The target is 7,8-dihydroneopterin aldolase from Pelagibaculum spongiae.

Target sequence: MSDTVFIHDLQFPAIIGIMDHERLQRQTVSMDIEFTTDISKAAASGNIEDTVSYAEVAERVTELAQNGEYLLVESLAEDSAQLILQSYSAIEQVTIKVAKPDILPNAGAVGVKIERRR

Starting nanobody, numbered sequentially along the chain: QVQLQESGGGLVQAGGSLRLSCAASGRTLNIALMAWFRQTPGKEREFVAAINLNSGTTLYADSVKGRLTISRGNAKNTVSLQMNVLKPDDTAVYYCAAFQRGTKIMRPYWGQGTQVTVSS

Predicted structure:
């Protein structure tokens, strides 16, 4: 089964980056999160205990990023993936993109995309 | 692990000057950036000025540029903030921050703060 749940363009202010100005003021972080889980049981039962809450995932990842003050987007992405996999046994695989949309004037965003599995 | 001590705050009339100082002690290896922030009650801390201790490069918030000057002090891991032409709007608690390189997270160490009060 390859059903996926997604959170697209989750945005929040955070401290991230190695440059002096990045340590001093928050910048927008944009995240995409996709995870593989079996949705058929929840779809059939209508029971919320049979699904993973994407709202809770978004909240926990946002809190991790905002409390972390990470140096590298790679580290935030890795810790976010591990948080999700360790917290939700029903999730088999997660894909995470972490981006800084405001860092380059001629690019929409720069960042990293990773995939991790159980 | 890193302790910061601010000094030099106080009461001053508008148009006056103050000089704040901050010294870092304890495990101070790899402090590369030191900064001043300020906070008024009910608001978030706002950036004021920073200096890279290795390069001497400075950064200032737009609201203070030209009036406030950050510099490295005589002692290692010491910075000062010369504050000129002070306005009542500059009234705040001023916090020193030191940024020490760690592994993957770099949170600042904060001082206790020093009160600056500018009367009209």
């Amino acid at each position: 089964m390859s059903d996926t749940v997604f959170i697209h363009d989750l945005q929040f202010p955070a401290i991230i980056g190695i440059m002096d100005h990045e340590r001093l003021q928050r910048q927008t972080v944009s995240m995409d999160i996709e995870f593989t889980t079996d949705i058929s049981k929840a779809a059939a039962s209508g029971n919320i205990e049979d699904t993973v809450s994407y709202a809770e995932v978004a909240e926990r990842v946002t809190e991790l990023a905002q409390n972390g003050e990470y140096l590298l987007v790679e580290s935030l992405a890795e810790d976010s993936a591990q948080l999700i996999l360790q917290s939700y046994s029903a999730i088999e695989q997660v894909t995470i993109k972490v981006a800084k949309p405001d860092i380059l004037p001629n690019a929409g965003a720069v960042g990293v995309k990773i995939e991790r599995r159980r | 692990q890193v302790q910061l001590q601010e000094s030099g705050g106080g009461l001053v009339q508008a148009g006056g000057s103050l000089r704040l100082s901050c010294a870092a002690s304890g495990r101070t290896l790899n402090i590369a950036l030191m900064a001043w922030f300020r906070q008024t009650p009910g608001k978030e801390r706002e950036f004021v000025a920073a200096i890279n201790l290795n390069s001497g490069t400075t950064l200032y918030a737009d609201s203070v540029k030209g009036r406030l000057t950050i510099s490295r002090g005589n002692a290692k891991n010491t910075v000062s903030l010369q504050m000129n032409v002070l306005k009542p709007d500059d009234t705040a608690v001023y916090y020193c921050a030191a940024f020490q390189r760690g592994t993957k997270i770099m949170r600042p160490y904060w001082g206790q703060g020093t009160q600056v009060t500018v009367s009209s």

Nothing was measured in a lab: all structures and effects on binding are model predictions.

The first candidate put tyrosine in place of the nanobody's Asn52 and was far inferior by the score to the starting design, which remained the reference. The CDR2 asparagine had hydrogen-bonded to the target's Asp20, and a bulky ring may not fit where that small amide did. No reliable pose emerged to confirm this.

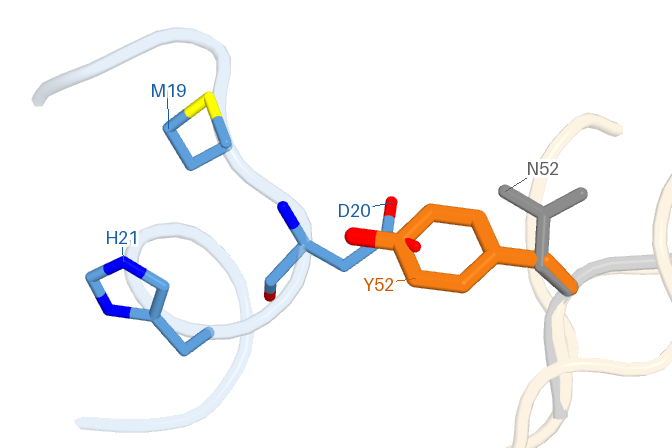
Tyrosine at 52 (orange) and the old asparagine (gray), overlaid on the earlier pose near target Met19, Asp20 and His21 (blue). Here and below, any dashes link polar atoms that lie close in one sampled model; only those that persist from model to model count as bonds in the text.

Leucine in place of Phe99, in CDR3, was far inferior to the reference. The phenylalanine had rested against the target's Arg23 and Leu24. Leucine is also hydrophobic but smaller, and perhaps covered them less well in this setting, though the model could not place the nanobody with confidence.

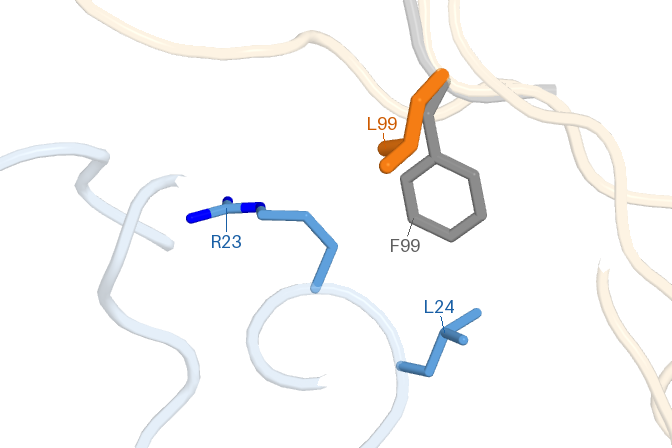
Leucine at 99, overlaid on the earlier pose beside target Arg23 and Leu24.

Leucine in place of Phe99 together with histidine in place of Lys104 also scored as far inferior. The CDR3 lysine had lain against the target's Tyr70 and Ser75, made a backbone-to-backbone hydrogen bond with Leu71 and formed a salt bridge with Asp79. Histidine is shorter and mostly uncharged, but its effect could not be separated from the leucine's, and the pose was uncertain.

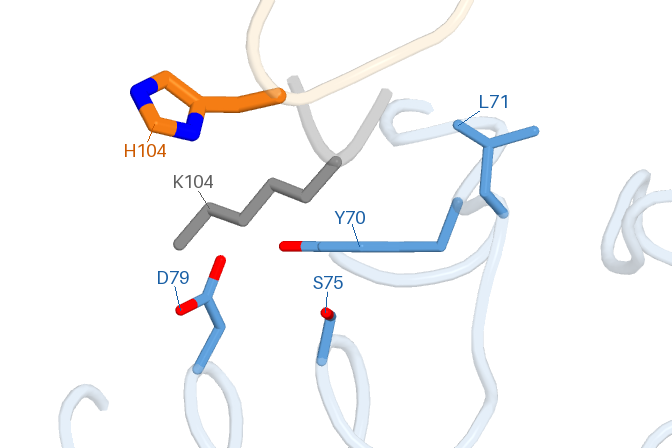
Histidine at 104, overlaid on the earlier pose with target Tyr70, Leu71, Ser75 and Asp79.

The next candidate combined phenylalanine in place of Leu33 with leucine in place of Phe99, and was far inferior. Leu33, in CDR1, had touched the target's Asp20 and Leu24, so both edits altered the packing around Leu24. Adding a ring at one position did not make up for removing one at the other, and no dependable pose resulted.

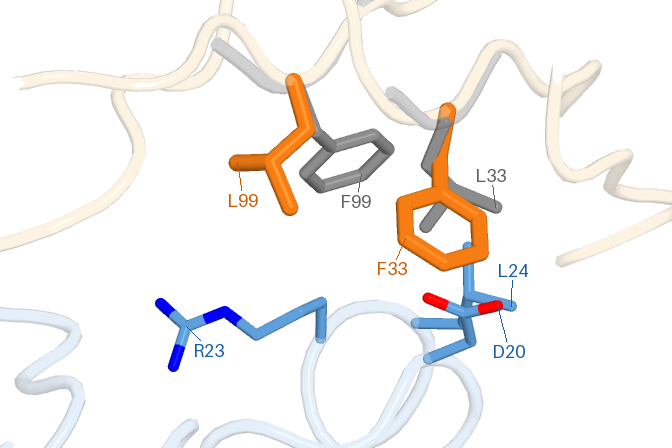
Phenylalanine at 33 and leucine at 99, overlaid on the earlier pose near target Asp20, Arg23 and Leu24.

With leucine in place of Arg101, the design was inferior by the score. This CDR3 arginine had only grazed the target's Ile18, and the leucine found no lasting contact. So small a change in contacts does not explain the drop.

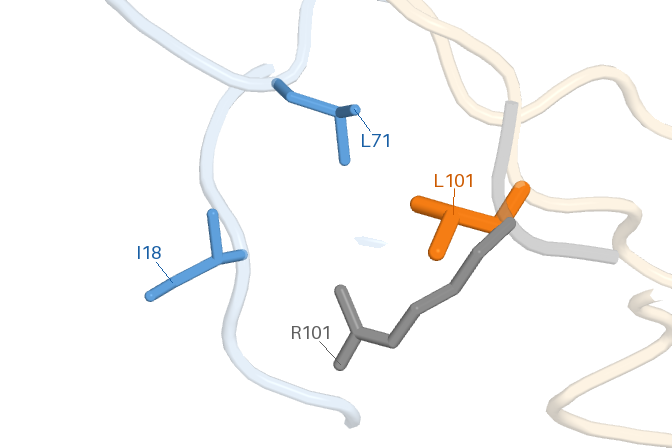
Leucine at 101 with target Ile18 and Leu71.

Leucine in place of Phe99, paired with alanine in place of Pro108, proved far inferior. The CDR3 proline had just brushed the target's Glu69, and alanine offers that acid no polar side chain. The pose was unreliable, and the edit at 99 could have accounted for the loss by itself.

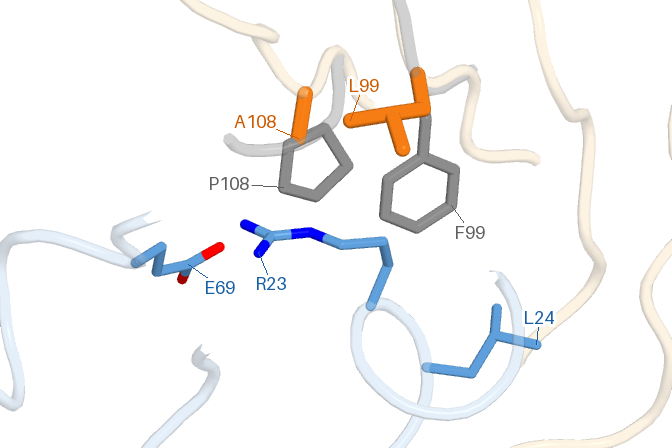
Leucine at 99 and alanine at 108, overlaid on the earlier pose with target Arg23, Leu24 and Glu69.

A candidate carrying asparagine in place of Leu59 and phenylalanine in place of Pro108 was far inferior to the reference. Leu59, in CDR2, had packed against the target's Asp20 and His21. The pair traded that nonpolar surface for an amide and brought an uncharged ring near the target's Glu69. With no settled pose, neither edit could be singled out.

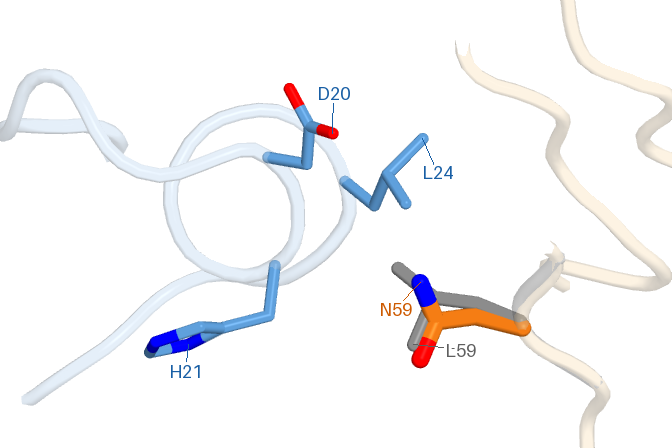
Asparagine at 59, overlaid on the earlier pose near target Asp20, His21 and Leu24.

Threonine in place of Lys104 made for a far inferior score. The complex was not confidently modelled, but a short, neutral side chain cannot reproduce the lysine's salt bridge to the target's Asp79, and would probably cover less of Tyr70.

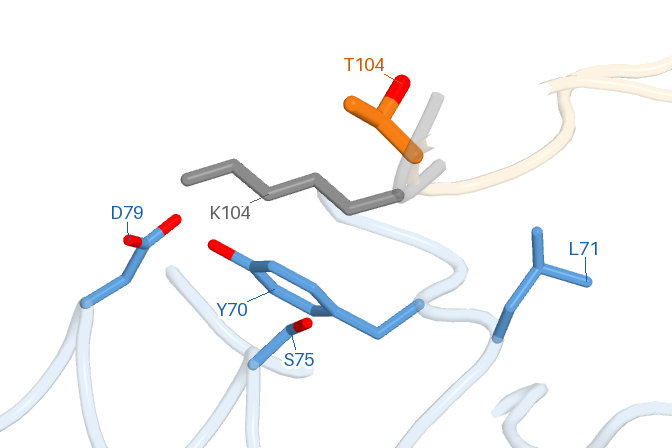
Threonine at 104, overlaid on the earlier pose with target Tyr70, Leu71, Ser75 and Asp79.

Proline in place of Leu59 came with histidine in place of Phe99, and the result was far inferior. Both original residues had packed on the target helix that carries Asp20, His21, Arg23 and Leu24. Proline constrains the backbone and histidine is more polar than phenylalanine, so either might have disturbed that fit. No clear pose was found.

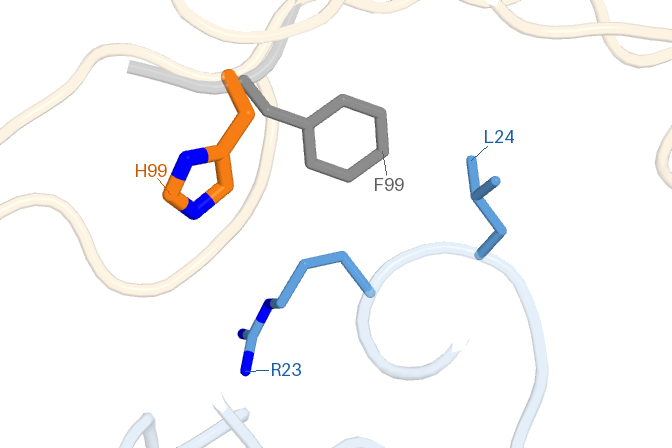
Histidine at 99, overlaid on the earlier pose beside target Arg23 and Leu24.

By the score, lysine in place of Leu59 was far inferior. A positive charge near the target's Asp20 might seem attractive, but the candidate had no trustworthy pose. Leucine's compact, nonpolar shape may have mattered more against Asp20 and His21 than charge did.

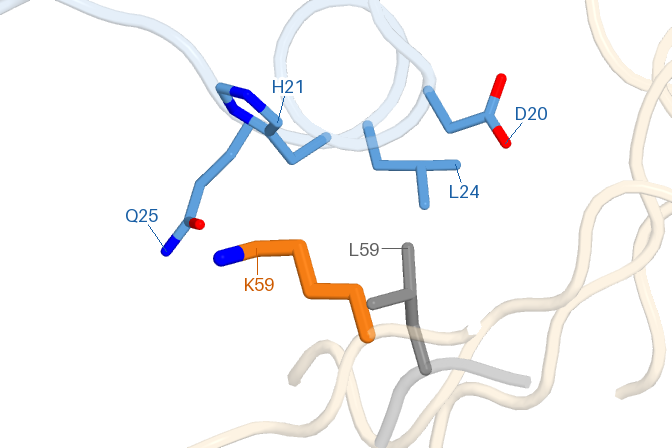
Lysine at 59 with target Asp20, His21, Leu24 and Gln25.

Phenylalanine in place of Leu33, this time alone, was far inferior. The leucine had fitted against the target's Asp20 and Leu24, where a larger, rigid ring may have been too much. The model again left the nanobody's position in doubt.

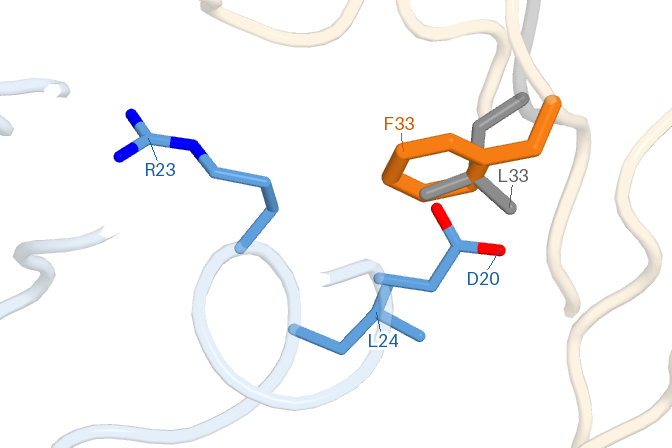
Phenylalanine at 33 with target Asp20, Arg23 and Leu24.

Arginine in place of Pro108 was far superior by the score and became the reference. Where proline had hardly met the target's Glu69, the new residue hydrogen-bonded to it through its backbone. Proline lacks a backbone NH, so supplying one may have helped, as may a positive charge beside the acid.

Other contacts shifted too. The nanobody's Leu33, Arg101 and Ile105 gained packing on the target's Arg23, Leu71 and Glu69, respectively. Its Phe47 let go of the target's Gln25, and its Arg107 no longer packed on Glu69.

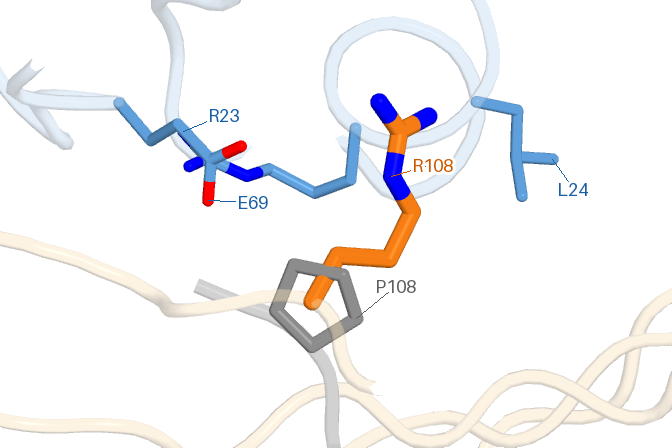
Arginine at 108 with target Arg23, Leu24 and Glu69.

On that background, leucine in place of Phe99 plus methionine in place of Gly102 was superior, and both edits were carried forward. Leu99 kept the contact with the target's Arg23 but not Leu24, while Met102, like the glycine, only skimmed the target's Leu71.

The target's Leu24 also lost the nanobody's Leu33 and Phe37 but gained its Leu59, and the nanobody's Phe47 returned to Gln25. Arg108 formed a hydrogen bond to the backbone of the target's Arg23, as Met106 lost its own bond to that residue. Neither edit can take the credit alone. Since leucine at 99 had fared poorly before, its effect probably depended on Arg108, Met102 or both.

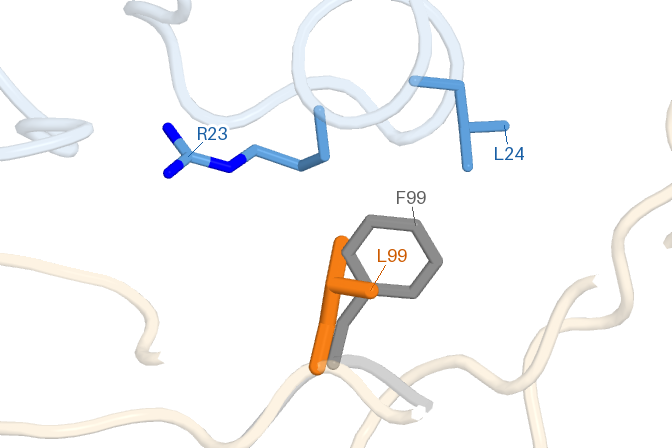
Leucine at 99 with target Arg23 and Leu24.

Arginine in place of Lys104 was far inferior to this new reference. Although the charge was kept, the salt bridge to the target's Asp79, the backbone bond to Leu71 and the packing on Tyr70 disappeared, leaving faint contact with Leu71 and Ser75. The nanobody's Leu59, Arg101 and Ile105 each lost some packing as well. The site appeared to need lysine's shape along with its charge.

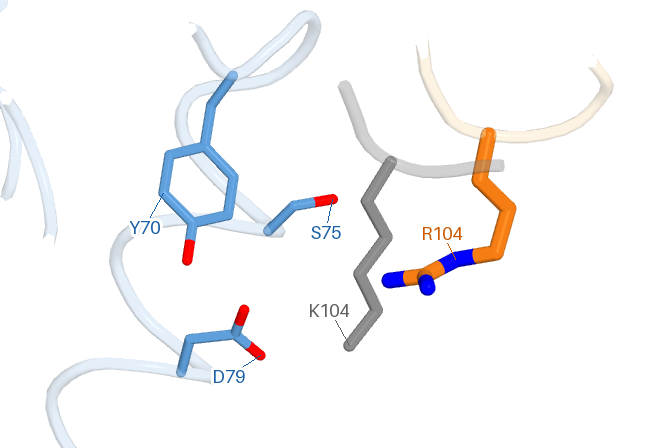
Arginine at 104 with target Tyr70, Ser75 and Asp79.

Asparagine in place of Lys104 with leucine in place of Ile105 gave a far inferior candidate. The isoleucine had lain along the target's Gly68, Glu69 and Tyr70. That packing and the lysine's bonds were gone, and both new residues merely brushed the target's Leu71. This stretch of CDR3 seemed to have loosened, though each edit's share was unknown.

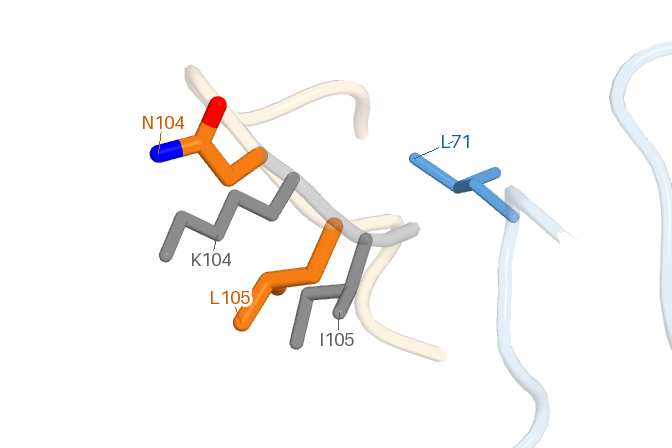
Asparagine at 104 and leucine at 105 near target Leu71, with the old binder overlaid on the new pose.

Leucine in place of Lys104 scored as far inferior. Unable to pair with the target's Asp79, it kept only a light touch on Leu71. The nanobody's Leu33 and Phe37 regained the target's Leu24, while Leu33, Leu59 and Arg101 lost other packing. A hydrophobic side chain was apparently no substitute for the lysine.

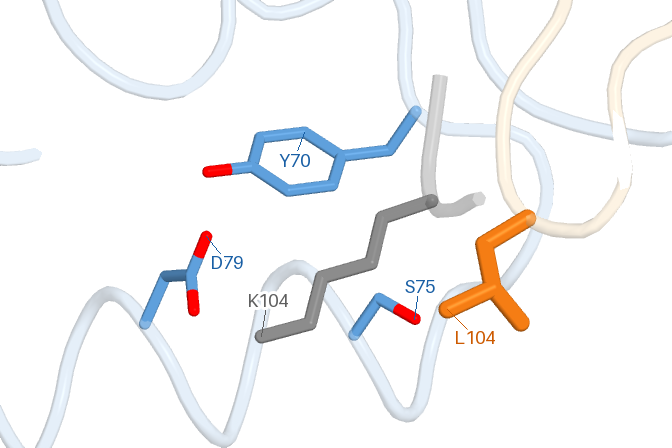
Leucine at 104 with target Tyr70, Ser75 and Asp79.

The best design overall carried Leu99, Met102 and Arg108. It was far superior to the start by the score, with a confidently predicted interface.

Final sequence: QVQLQESGGGLVQAGGSLRLSCAASGRTLNIALMAWFRQTPGKEREFVAAINLNSGTTLYADSVKGRLTISRGNAKNTVSLQMNVLKPDDTAVYYCAALQRMTKIMRRYWGQGTQVTVSS

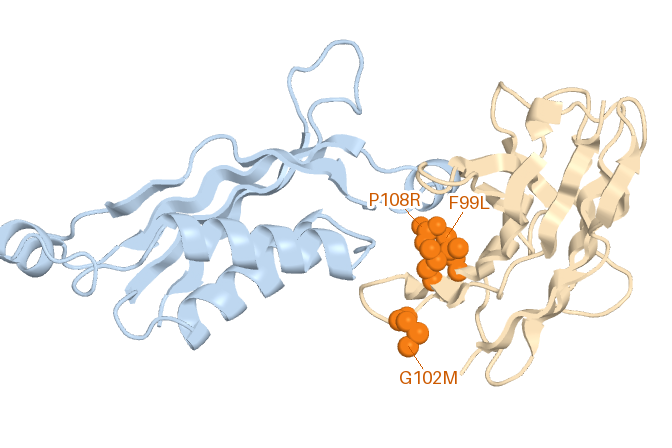
The final complex, with the target pale blue, the nanobody pale orange and the side chains changed from the start as orange spheres.

The predictions favor a binder that holds two patches of this target. Along the target's Gly68 to Leu71 and out to Asp79, they favor lysine at nanobody position 104 for its salt bridge, with hydrophobic Ile105 and Met106 beside it and backbone hydrogen bonds to Glu69 and Leu71. Arginine suits position 108: in the final model it formed a salt bridge with the target's Glu69 and reached the backbone of Arg23, linking the patches.

On the target's Asp20 to Arg26, they favor a small hydrogen-bonding asparagine at 52 and leucines at 33 and 59. The nanobody's Phe47 and Ala50 covered the target's Leu24, and its Glu44 paired with Arg26, though none of those positions was varied.

The predictions argue against rings at 33 or 52, lysine at 59, leucine at 101 and every replacement tried for Lys104, even arginine. They support leucine at 99 only in the company of Met102 and Arg108.